Edits to a minibinder against a TIGR01244 family sulfur transferase

The target was a TIGR01244 family sulfur transferase from Alteromonadaceae, possibly a single domain of it.

Target sequence: MSIVNLNDHFSVSGELNKQQLSELIENGLTMLINVRPDNETDQQKTSREWKLLCDSLGVSYQHIPVNSGCYAKQQIALFKQVLEQQNGLVHCFCRSGTRAAHLWALSQKEQSSFQQLQRICSSKGYDLSAIKDYFAD

Starting binder sequence: MSPLERQYATLRREKSLYSPEEYDFVRKLIMKLARRRLRELIAAGAGGSEAARRTRALLKVAGAD

All structures and effects on binding described here were computed, and none was measured.

Candidate 1. E14→Q + V26→I was expected to hurt binding severely. The binder's E14 had rested against target L52, which glutamine only grazed. In helix 2, isoleucine kept valine's contact with target L57 and added L53 and S56, while binder R36 stopped packing against target E26. Neither edit could be blamed alone, and the starting sequence remained the working design.

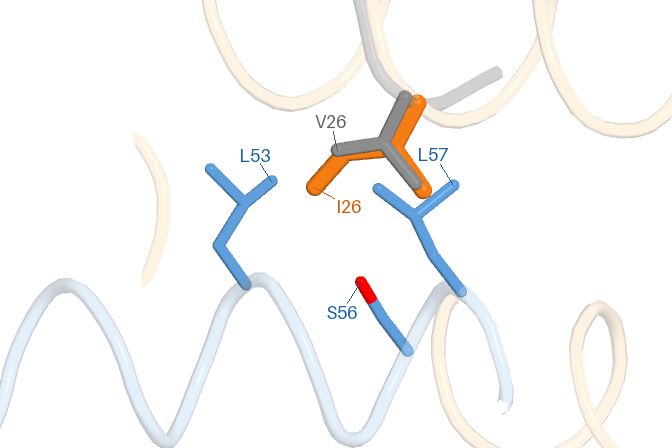
V26→I, with the old side chain in gray, the new one in orange and target L53, S56 and L57 in blue. Throughout, dashed lines are the polar contacts of just the one model drawn; some don't hold up in repeat predictions, and the text doesn't count them.

Candidate 2. Q7→M + G63→A was expected to help, and both edits entered the working design. In helix 1, glutamine had lain against target S56, L57 and G58, and methionine kept the first two. Position 63, in helix 3, had no lasting target contact either way, and binder F25 lost target S22. Methionine may suit the nonpolar target L57, or alanine may steady its helix, but the effects were not separated.

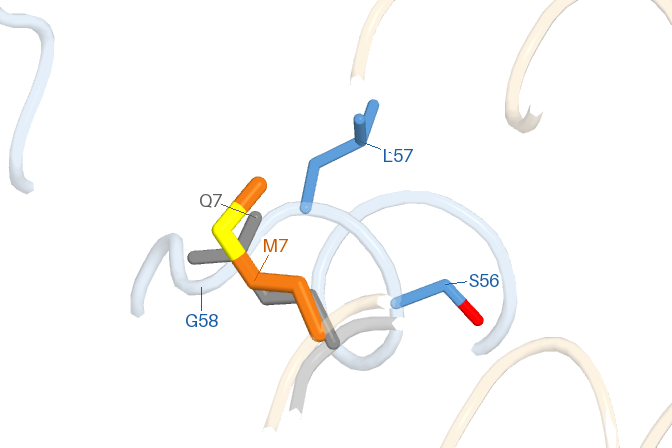
Q7→M beside target S56, L57 and G58.

Candidate 3. F25→D + V26→I was expected to hurt greatly and was dropped. In helix 2, the binder's F25 had covered target K18 and L21, and its V26 had met target L57. The candidate could not be placed reliably, so its contacts were unknown. Replacing an aromatic ring with a charge beside a leucine was a plausible cost.

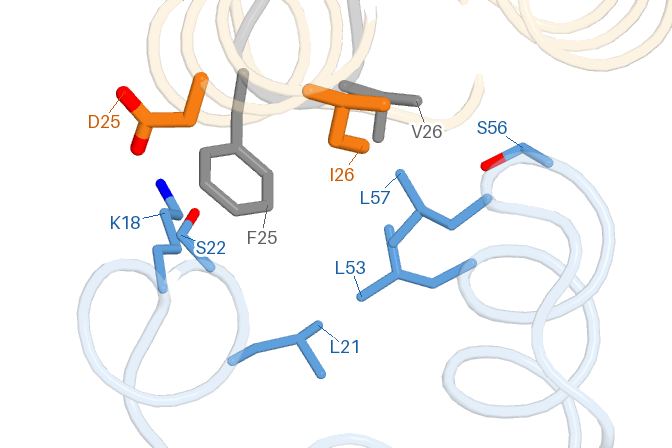
F25→D + V26→I with target K18, L21, S22, L53, S56 and L57.

Candidate 4. With L11→V + Y18→W, binding was expected to suffer badly, and no dependable bound arrangement emerged. Binder L11 had touched target S56, while the loop residue Y18 had packed against target L52 and hydrogen-bonded to its backbone and to target S56. Tryptophan is bulkier and lacks the hydroxyl, which may have contributed.

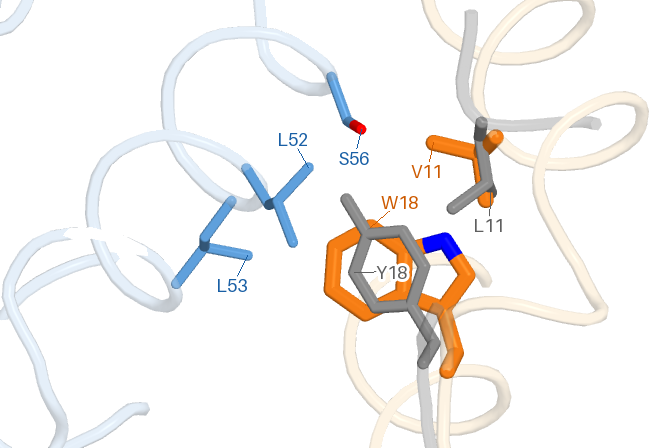
L11→V + Y18→W near target L52, L53 and S56.

Candidate 5. R36→N was expected to hurt. Arginine in helix 2 had lain along target E26 and hydrogen-bonded to its backbone, whereas asparagine scarcely reached that residue. The new side chain was probably too short for the gap.

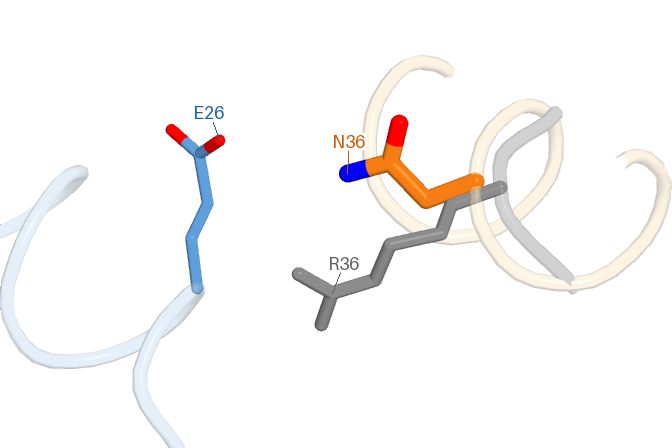
R36→N opposite target E26.

Candidate 6. The helix 1 pair M7→I + L11→Y was expected to hurt sharply. Methionine had contacted target S56 and L57, and leucine target S56, but the new complex was too uncertain to assign contacts. A branched side chain at 7 or a large ring at 11 may have fitted poorly.

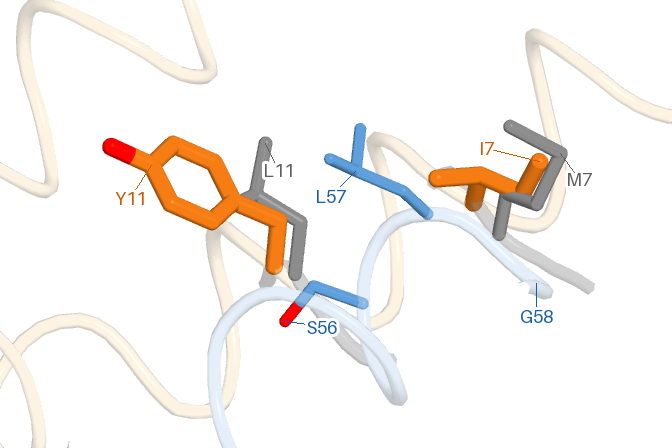
M7→I + L11→Y with target S56, L57 and G58.

Candidate 7. On its own, I30→Y was expected to hurt a great deal. Isoleucine in helix 2 had only brushed target S56 and L57, and tyrosine formed a hydrogen bond to the backbone of the former. Despite some gains elsewhere, binder M7, T10 and L11 all lost their packing against target S56. The ring seemed to displace helix 1, outweighing the new bond.

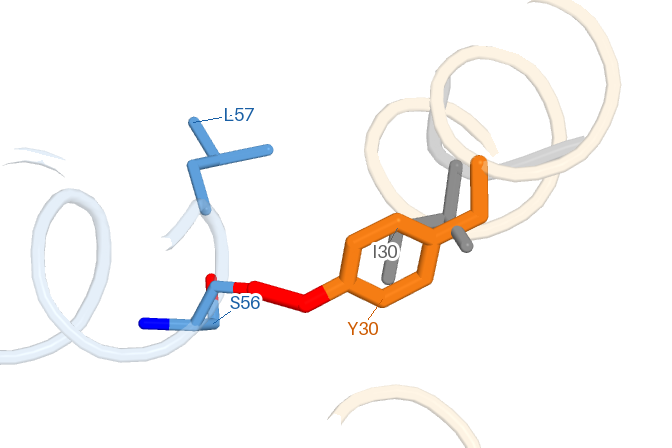
I30→Y beside target S56 and L57.

Candidate 8. L11→S was expected to make little difference and was not adopted. Serine barely reached target S56, against which leucine had packed. Binder Y18 gained contact with target L53, while binder V26 lost target L57. Leucine's own contact therefore appeared dispensable.

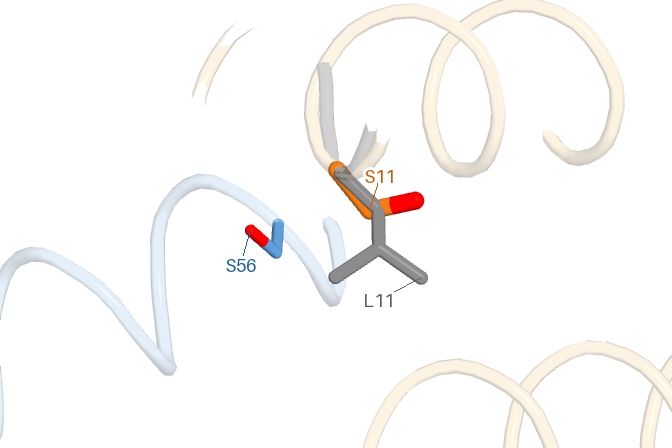
L11→S next to target S56.

Candidate 9. E14→S was expected to help and was carried into the working design. Glutamate in helix 1 had packed against target L52 but sat near the like charge of target D55. Serine hardly touched that leucine, so relief of repulsion probably outweighed the lost packing. Glutamine had also removed the charge in candidate 1, where the accompanying V26→I could have masked any benefit.

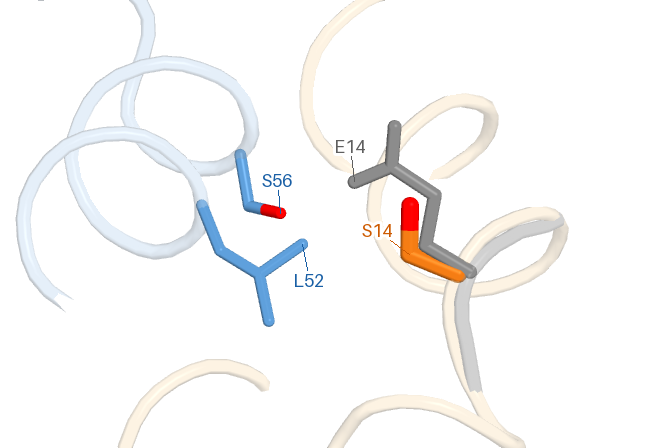
E14→S with target L52 and S56.

Candidate 10. L11→F was expected to hurt heavily. Phenylalanine contacted target S56 as leucine had, but binder T10 lost target D55 and S56, and binder F25 lost target L21. Since serine had been tolerated, the likely problem was bulk that disturbed the binder's seating.

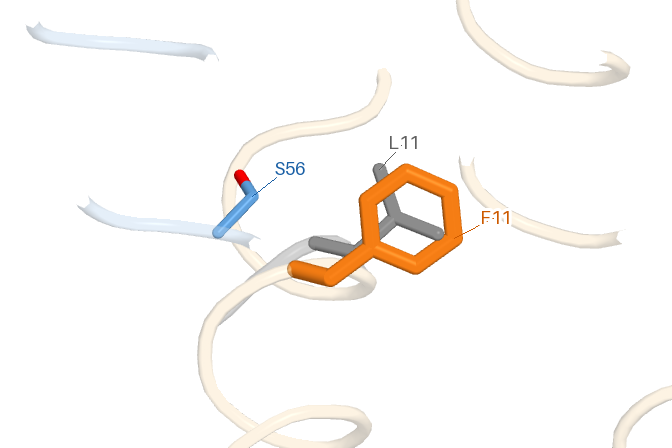
L11→F beside target S56.

Candidate 11. No appreciable change in binding was expected from E21→D + I30→L, both in helix 2. The shorter aspartate gave up glutamate's salt bridge to target K18. Leucine settled against target L57, which isoleucine had only skimmed, and binder M7 reached target G58. Losses and gains may have cancelled, and neither edit was kept.

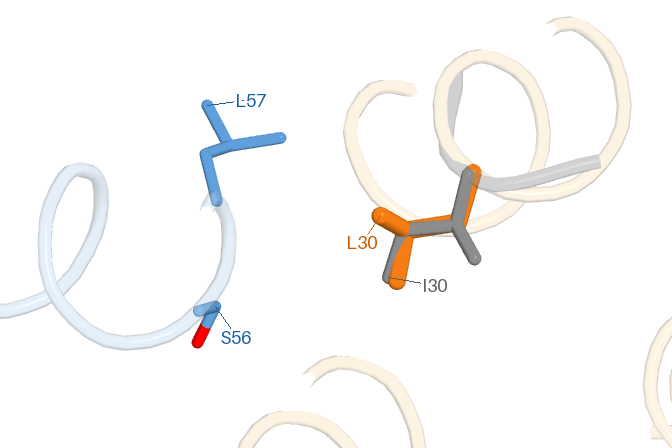
I30→L near target S56 and L57.

Candidate 12. M7→N + R36→K was expected to be about neutral and was set aside. Asparagine retained the contacts with target S56 and L57 and added hydrogen bonds to the target backbone at L57 and G58. Lysine preserved arginine's bond to the backbone of target E26, though not its packing, consistent with a need for reach at binder position 36.

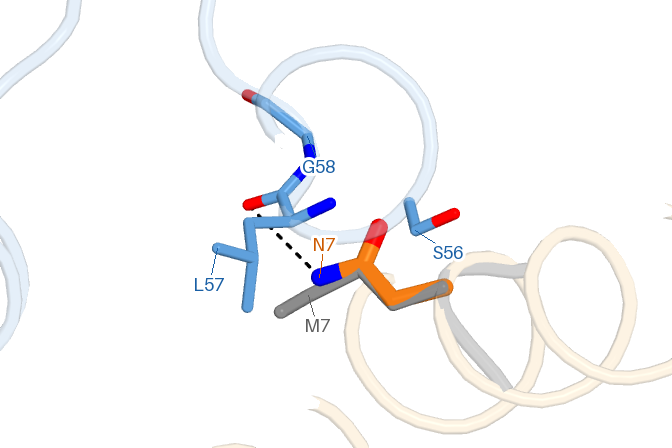
M7→N with target S56, L57 and G58.

Candidate 13. Together, V26→F + L29→T were expected to hurt severely. Phenylalanine spread beyond valine's partner, target L57, to target K18, L21 and L53. Threonine hydrogen-bonded to target S22 but lost leucine's contacts with target I25 and L57. Among other rearrangements, binder Y18 lost its bond to the backbone of target L52. Crowding at 26 or reduced nonpolar cover at 29 could have been responsible.

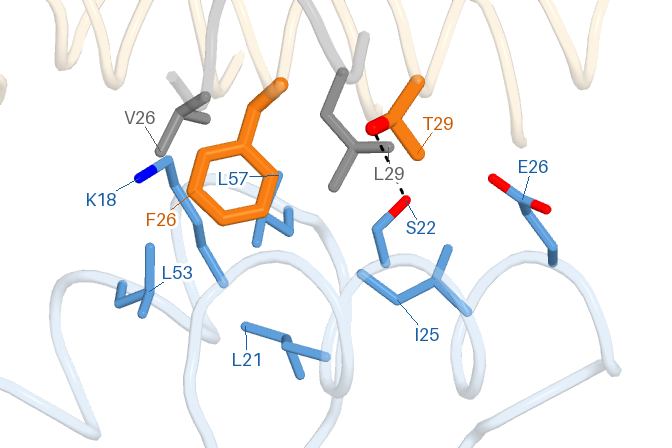
V26→F + L29→T among target K18, L21, S22, I25, E26, L53 and L57.

Candidate 14. M7→E + L17→P was expected to do great harm, and the binder's position on the target became uncertain. Methionine had met target S56 and L57, and leucine target L52. Proline may have distorted the end of helix 1 just before binder Y18, although the new charge at 7 could also have mattered.

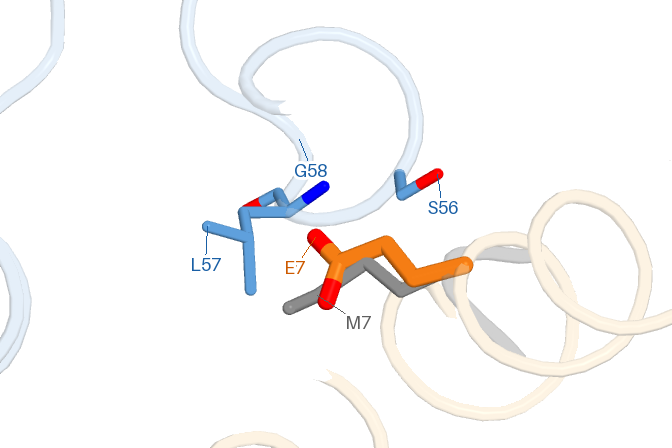
M7→E beside target S56, L57 and G58.

Candidate 15. The loop edit Y18→K was expected to hurt. Lysine reproduced tyrosine's hydrogen bonds to target S56 and the backbone of target L52, but lost the ring's packing against target L52 and L53. Binder E22, F25 and V26 gained contacts, while binder R36 no longer packed against target E26. The ring thus seemed to matter beyond the hydrogen bonds.

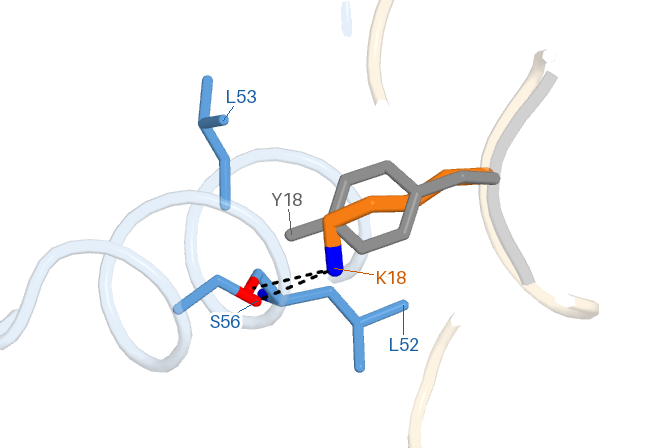
Y18→K with target L52, L53 and S56.

Candidate 16. L11→E was expected to hurt drastically. Leucine had rested on target S56, and with glutamate no trustworthy complex remained to explain the loss. Burying a charge, or bringing it near target D55, was a possible cause.

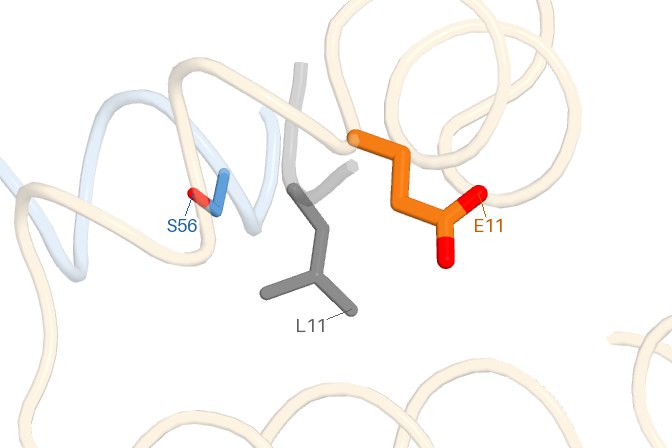
L11→E beside target S56, with the candidate overlaid on the working design's pose.

Candidate 17. L29→M + L33→Y, in helix 2, was expected to hurt greatly. Methionine kept leucine's contacts with target S22, I25 and L57. Tyrosine stayed on target I25 but traded target E26 for L57, hydrogen-bonding to the latter's backbone. Binder F25 and V26 gained contacts, yet binder T10 and L11 came away from target S56, and T10 also from target D55. As in candidate 7, a new tyrosine may have unseated helix 1, though here it was not tested alone.

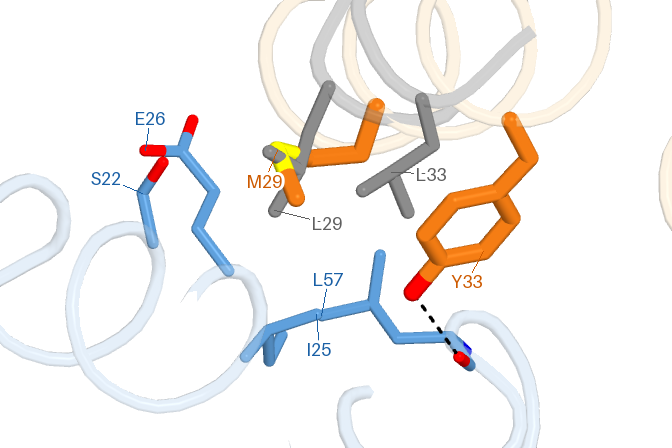
L29→M + L33→Y with target S22, I25, E26 and L57.

Candidate 18. M7→Q + S16→P was expected to leave binding much the same and was not retained. Glutamine kept methionine's contacts with target S56 and L57 and regained G58, while binder position 16 had no persistent contact before or after. This reversal cast doubt on methionine as the sole source of the gain in candidate 2.

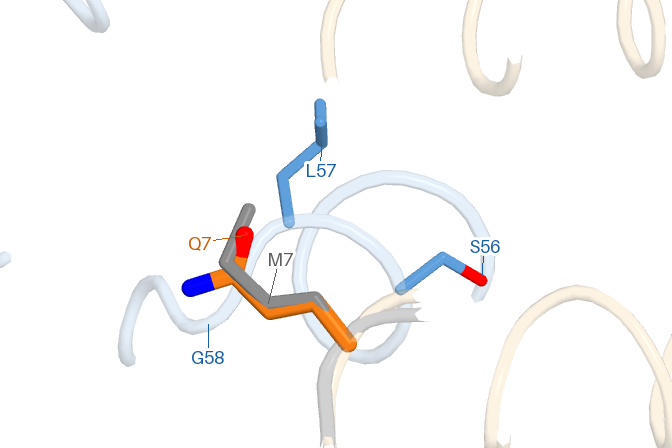
M7→Q near target S56, L57 and G58.

The best design was candidate 9, which carried Q7→M + E14→S + G63→A and was predicted to bind far better than the starting sequence, with a confidently modelled interface.

Final binder sequence: MSPLERMYATLRRSKSLYSPEEYDFVRKLIMKLARRRLRELIAAGAGGSEAARRTRALLKVAAAD

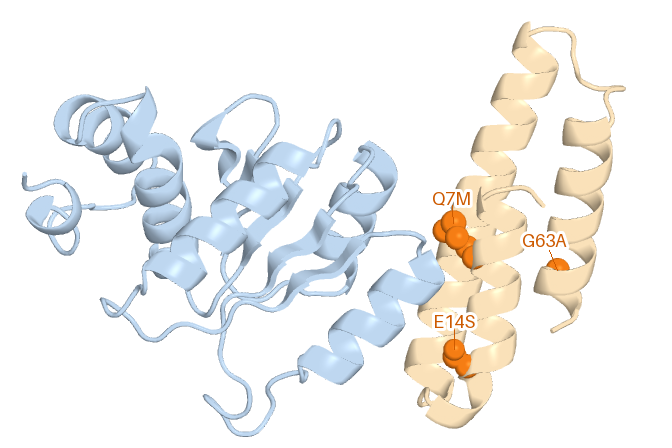
The whole final complex, with the target in pale blue, the binder in pale orange and side chains that differ from the start as orange spheres.

Overall, the predictions favored nonpolar cover of target L21, I25 and L57 by binder F25, V26, L29 and L33, although these positions were edited only in pairs. Beside target L52, L53 and S56, they favored tyrosine at binder position 18, supplying both a ring and hydrogen bonds, with binder L17 alongside. Salt bridges joined binder E21, E22 and K32 to target K18, K45 and E26, respectively, and a long basic side chain at 36 reached the backbone of target E26.

In helix 1, the predictions preferred a small neutral serine to glutamate at 14, near target D55. They accepted leucine or serine at 11 and, in paired edits, methionine, glutamine or asparagine at 7. They disfavored an acid at 11, aromatic bulk at 11 or 30, and a short side chain at 36. New hydrogen bonds did not rescue predicted binding in candidates where binder T10 and L11 lost their packing against target S56.